# A minibinder on the helical surface of a bacterial carbonic anhydrase

The binder covered a mostly helical surface of a bacterial carbonic anhydrase, where leucines and a phenylalanine lay among serines, asparagines and charged side chains.

Target sequence: MSHICDAIVVCCIDFRFQKFIRDWTDKNLAGKTFDLVGYAGSTKDLDTILKQIDISVRLHRITRVVLIHHEECGAYGSESTPDRHRNDLFKAKSSILSLNPHLTVDLYYLTLSGEFISVSNP

Starting minibinder, 66 residues: MEFFENTRAAFLLLPGETKPRVFFVKLDKETGKYDVYDLNDNFYGIYTEEEVKEYQRKARELYDAR

Modelled complex:
């Protein structure tokens, strides 16, 4: 009971975006608690990210997953295109729901100007 | 592999494996069977819808028993 939180937020380690993400969570998760995962490329290493999410589901009983990929991600190099990030976010969402179908999974593409663009299924 | 074309993730215990894990399953519309890939797009075989359902059931059973 003491180890329950509302959500997990997954993002890249990129220093340019951390204030944008902090401001986003302060606004959009106000009054809520959440786990935070910063990993180079965010969901690019999907197996690693799925393991982290599983920990939060099992130990903290989260109900919401927020996945953030950002513009010009160094872990992607020349492959850091909006389409590649959108594709990887959809792969991650499908994978998360295959394990835990009752979770809410929100997907964002975060621009260099700090805009959180909601990513929807094609 | 482009994710959107008849592809979904599935939590499966494949034959010969001891731990369940997430795979991508792609429906081949001509055969009605699923091409199965791991998270790194390595090919793991072709299975019928009934086989995929069974491996999914086995994966869930093993995972829930932990």
């Amino acid at each position: 009971m003491s180890h329950i939180c509302d959500a997990i937020v997954v993002c890249c380690i990129d220093f340019r975006f951390q204030k944008f993400i902090r401001d986003w969570t302060d606004k959009n998760l106000a009054g809520k608690t959440f786990d935070l995962v910063g990993y180079a490329g965010s969901t690019k290493d999907l197996d690693t990210i799925l393991k982290q999410i599983d920990i939060s589901v099992r130990l903290h009983r989260i109900t919401r997953v927020v996945l953030i990929h950002h513009e010009e991600c160094g872990a992607y190099g020349s492959e850091s295109t909006p389409d590649r990030h959108r594709n990887d976010l959809f792969k991650a969402k499908s994978s998360i729901l295959s394990l835990n179908p009752h979770l809410t999974v929100d997907l964002y593409y975060l621009t260099l100007s700090g805009e959180f663009i909601s990513v929807s299924n094609p | 592999m482009e994710f959107f074309e008849n592809t979904r993730a599935a939590f499966l215990l494949l034959p010969g494996e001891t731990k369940p894990r997430v795979f991508f399953v792609k429906l081949d519309k001509e055969t009605g069977k699923y091409d199965v890939y791991d998270l790194n797009d390595n090919f793991y075989g072709i299975y019928t819808e009934e086989e995929v359902k069974e491996y999914q059931r086995k994966a869930r059973e093993l995972y829930d028993a932990r």

One helical stretch of the target supplied N87, F90, K91, S94, S95, S98 and L99, and another supplied L46, D47, L50, D54 and R58. Each variant was made from the best design so far, the baseline, and compared with it. Every structure here, like every gain, loss or lack of change, was estimated by computation rather than measured.

## The loops near target F90 and K91

F4T, in the binder's N-terminal loop, was favored by the calculation. The phenylalanine had rested against target F90 and P122, whereas threonine kept no lasting contact. However, binder M1 gained a backbone hydrogen bond to target N87, so removing the ring may have let the loop settle better along the helix. This variant became the baseline.

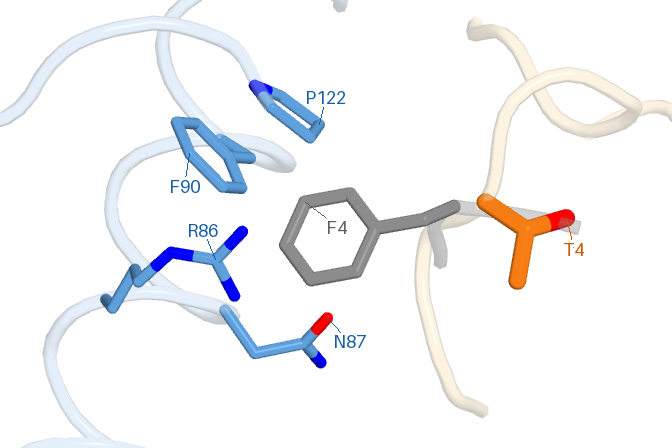
F4T near target R86, N87, F90 and P122, with the old side chain gray, the new one orange and target residues blue. These views use one predicted model apiece and draw its polar contacts as dashes; the text goes by what most predictions agree on, which may be fewer bonds.

In another loop, D41L made the design far less likely to bind, by the model. The aspartate had formed a salt bridge with target K91 in the starting design, though it only grazed that lysine in the baseline. Leucine found no partner, and the hydrogen bond from binder M1 to target N87 disappeared. A negative charge near K91 probably helped even without close pairing, and D41 stayed.

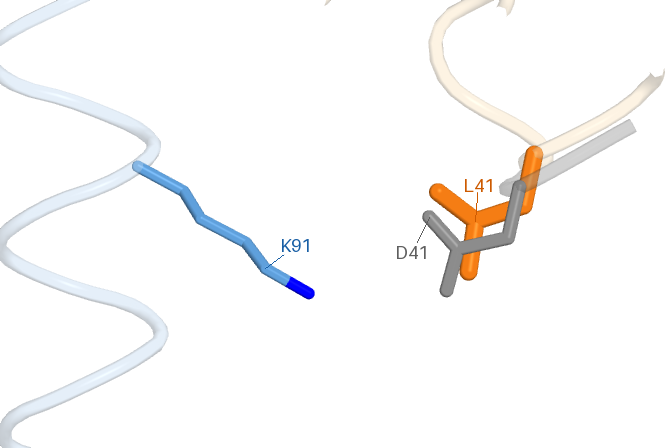
D41L beside target K91.

## The strands and helix facing target K91 to L99

The calculation strongly disfavored A9L, on the first strand. Alanine had sat against target S94 and S95 and made a backbone hydrogen bond to S94. With leucine, the binder could not be placed reliably. I suspect that the strand ran too close to the helix to admit a larger side chain.

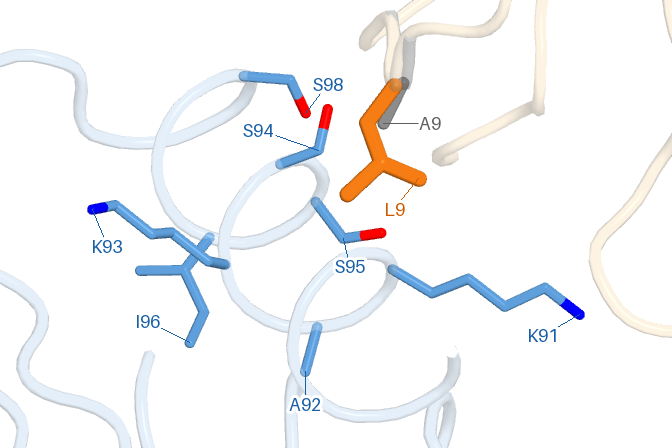
A9L laid onto the baseline pose, with target K91 to I96 and S98.

With R60L, in the binder's helix, the model judged binding less likely. Arginine had donated hydrogen bonds to the backbone of target S98 and L99, at the end of a helix, where carbonyls often lack partners. Leucine had no side-chain donor to offer and only brushed S98.

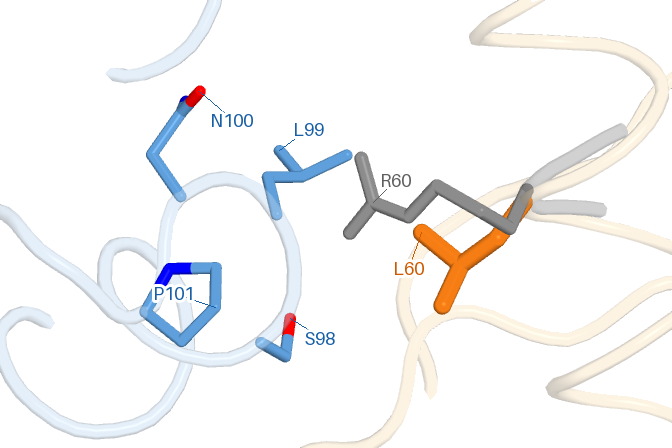
R60L with target S98, L99, N100 and P101.

F24R, on the second strand, was heavily disfavored in the calculation. The ring had lain against target K91, and the variant had no dependable pose. A lysine's methylene groups make a good surface for an aromatic ring, whereas arginine would presumably have brought two positive charges together. The baseline still carried only F4T.

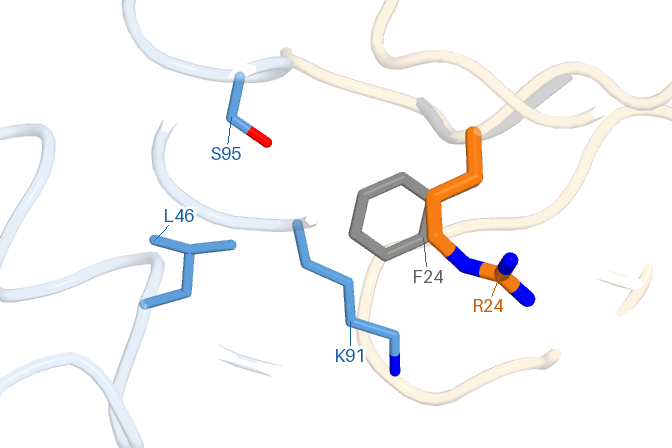
F24R laid onto the baseline pose, near target L46, K91 and S95.

## The N-terminal segment around target N87

The pair E2K/Y44I was more likely to bind, by the model. Binder position 2 only skimmed target N87 as either glutamate or lysine, and position 44, on the fourth strand, had no persistent target contact before or after. Elsewhere, binder L39 lost its packing against target L46. These contacts did not explain the gain, and neither mutation could be credited alone. Both were carried forward.

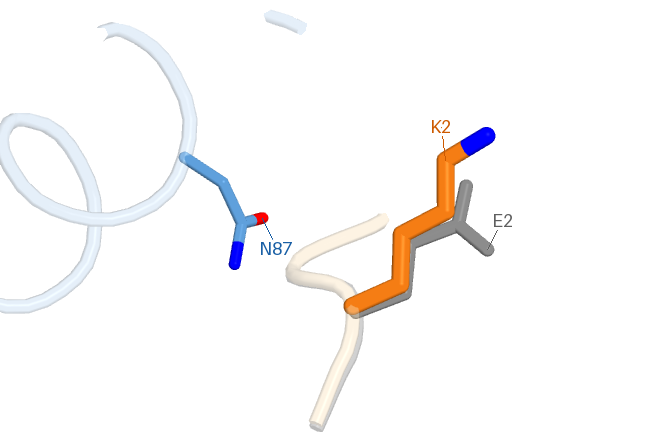
E2K beside target N87.

M1Q sharply lowered the modelled likelihood of binding. Methionine had made the backbone hydrogen bond to target N87, while glutamine held on to nothing, although binder L39 regained target L46. Since either residue could in principle form a backbone bond, the methionine side chain may have helped to position the terminus. It was retained.

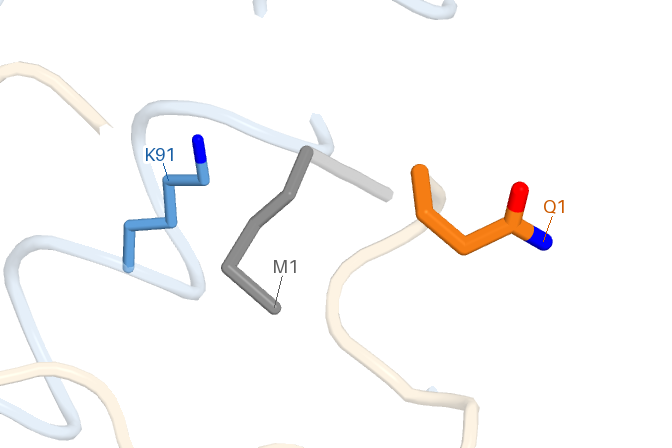
M1Q with target K91.

Combining loop and strand mutations in F3Q/A9Y gave a variant that the calculation strongly disfavored. Binder F3 had nestled among target F90, K91 and S94, with a backbone hydrogen bond to N87, while binder A9 had met target S94 and S95. No trustworthy pose remained. Lost aromatic packing, crowding by tyrosine, or both could have been responsible.

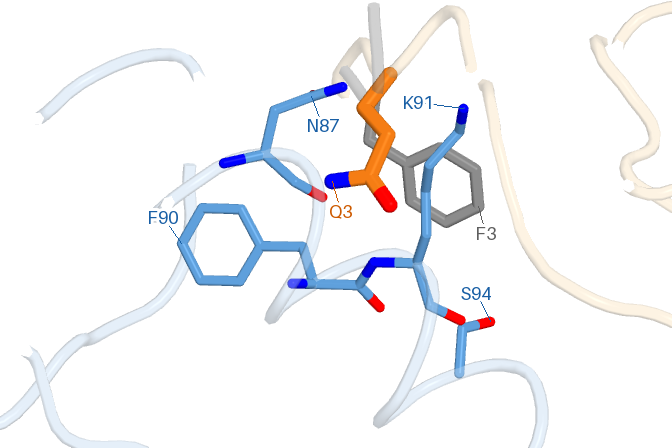
F3Q laid onto the baseline pose, among target N87, F90, K91 and S94.

On its own, F3H also left the design much less likely to bind in the model. The phenylalanine's fit against target F90, K91 and S94 gave way to an uncertain placement of the binder. Histidine kept a flat ring, but a smaller and more polar one, which apparently could not stand in for phenylalanine. F3 remained in the baseline.

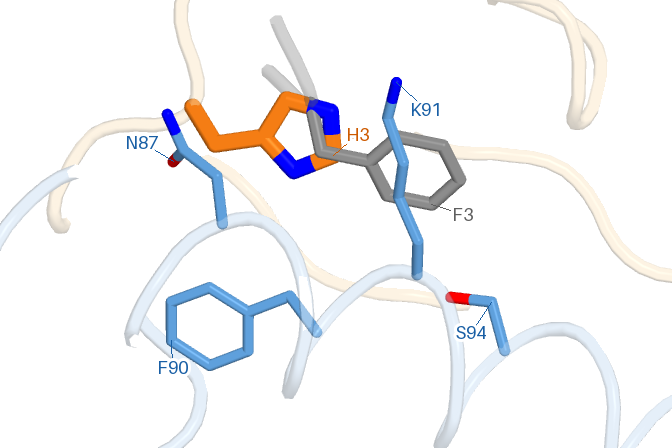
F3H with target N87, F90, K91 and S94.

## The surface around target D54, S94 and L99

The calculation was essentially indifferent to Y63N, in the binder's helix. Tyrosine had hydrogen-bonded to target D54, and asparagine made no regular contact. That bond seemed to add little, perhaps because water could satisfy the aspartate about as well. The baseline kept Y63.

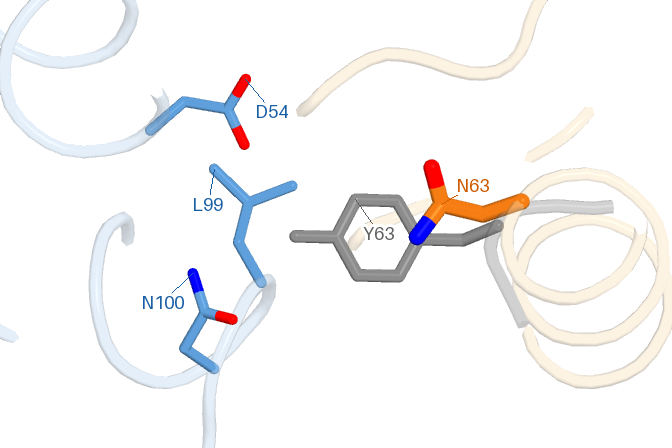
Y63N near target D54, L99 and N100.

By the model, A9N was far less likely to bind. Alanine's close approach to target S94 and S95 was replaced by a complex too uncertain to interpret. A polar amide might seem a natural partner for two serines, but the result suggested that space mattered more than polarity here.

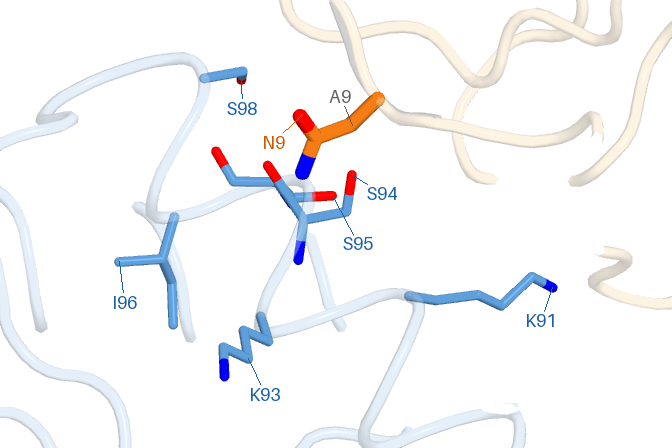
A9N laid onto the baseline pose, with target S94, S95 and their neighbors.

Farther along the first strand, F11L came out favored in the calculation. Phenylalanine had covered target S98 and L99, whereas leucine touched only L99. In addition, binder Y63 now leaned on target L99, and binder R66 gained a salt bridge to target D54. The smaller hydrophobic side chain may have let the binder's helix and tail draw closer. F11L joined the baseline.

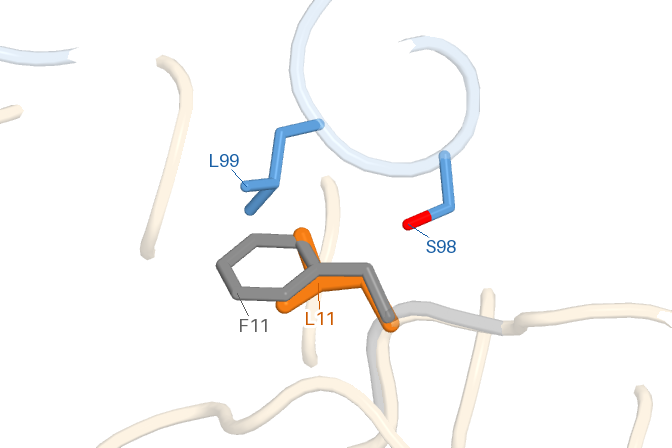
F11L beside target S98 and L99.

## Along the target helix from N87 to L99

K2L left the modelled likelihood of binding about where it was. Leucine, like lysine, made only glancing contact with target N87, so a positive charge did not appear necessary at this peripheral position. The lysine stayed.

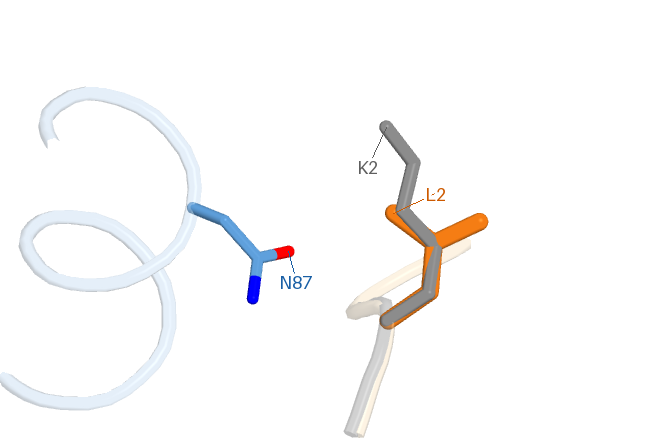
K2L beside target N87.

A9H was disfavored by a wide margin in the calculation. Where alanine had fitted against target S94 and S95, histidine yielded no convincing arrangement of the two proteins. Its ring was probably too large for the gap, as the other replacements had seemed to be.

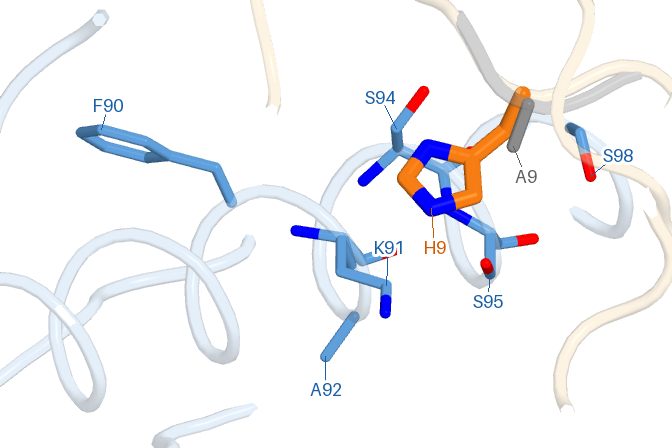
A9H laid onto the baseline pose, with target F90, K91, A92, S94, S95 and S98.

The double mutation A9L/V22Y made binding much less likely, according to the model. Binder V22, on the second strand, had contacted target S95 and L99, next to the alanine's site on S94 and S95. The variant could not be positioned with confidence. A9L alone had already been very costly in an earlier baseline, so the effect of V22Y remained unknown, except that it provided no rescue.

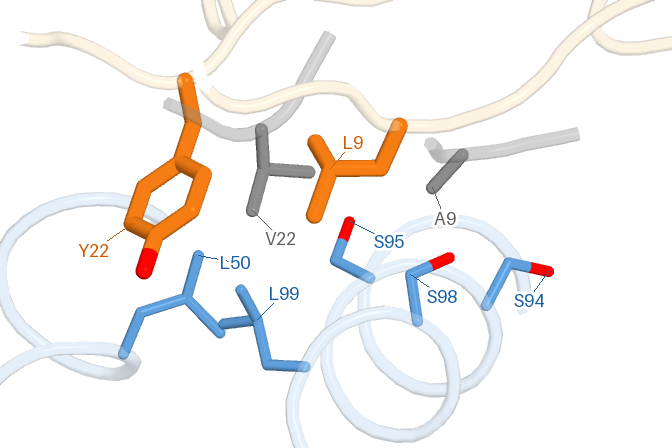
A9L/V22Y with target L50, S94, S95, S98 and L99.

The calculation disfavored F3L. Leucine preserved the backbone hydrogen bond to target N87 and the packing against F90 and K91, but no longer reached S94. The penalty was milder than for histidine, suggesting that hydrophobicity maintained the pose and that the full phenyl ring filled the site best. F3 was kept.

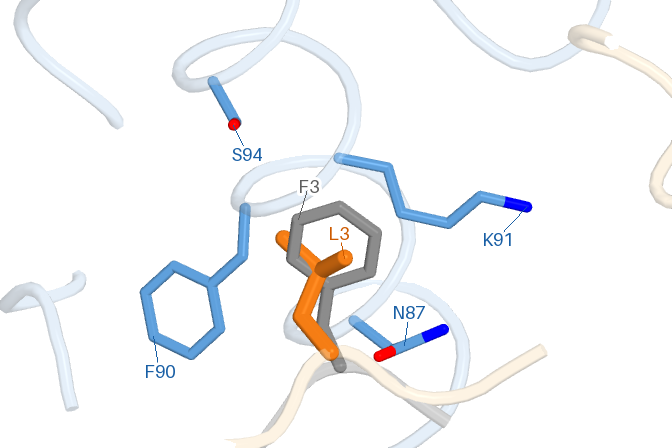
F3L among target N87, F90, K91 and S94.

## The interface as a whole

The best design carried E2K/F4T/F11L/Y44I. By the model it was far more likely to bind than the starting design, and its interface was predicted with confidence.

Final sequence: MKFTENTRAALLLLPGETKPRVFFVKLDKETGKYDVYDLNDNFIGIYTEEEVKEYQRKARELYDAR

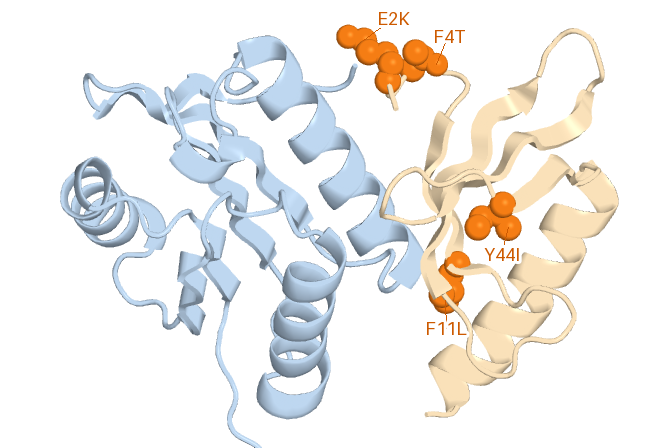
The final complex, with the target pale blue, the binder pale orange and side chains that differ from the start as orange spheres.

On this target, the predictions favored a close fit along the helix from N87 to L99. At one end, they preferred binder M1 and F3, both making backbone hydrogen bonds to target N87, with the phenyl ring against F90, K91 and S94. In the middle, they favored alanine at binder position 9 against the target's serines, and the aromatic F24 and acidic D41 around target K91. At the far end, leucine did better than phenylalanine at binder position 11, sharing target L99 with binder V22, while binder R60 supplied hydrogen bonds to the target backbone.

Binder positions 2 and 63 tolerated the replacements tried, and threonine was preferred to phenylalanine at position 4 despite touching less of the target. The changes to avoid, by these predictions, were a side chain larger than alanine at binder position 9, a smaller or more polar one at 3, glutamine at 1, arginine at 24, and leucine in place of the charged residues at 41 and 60.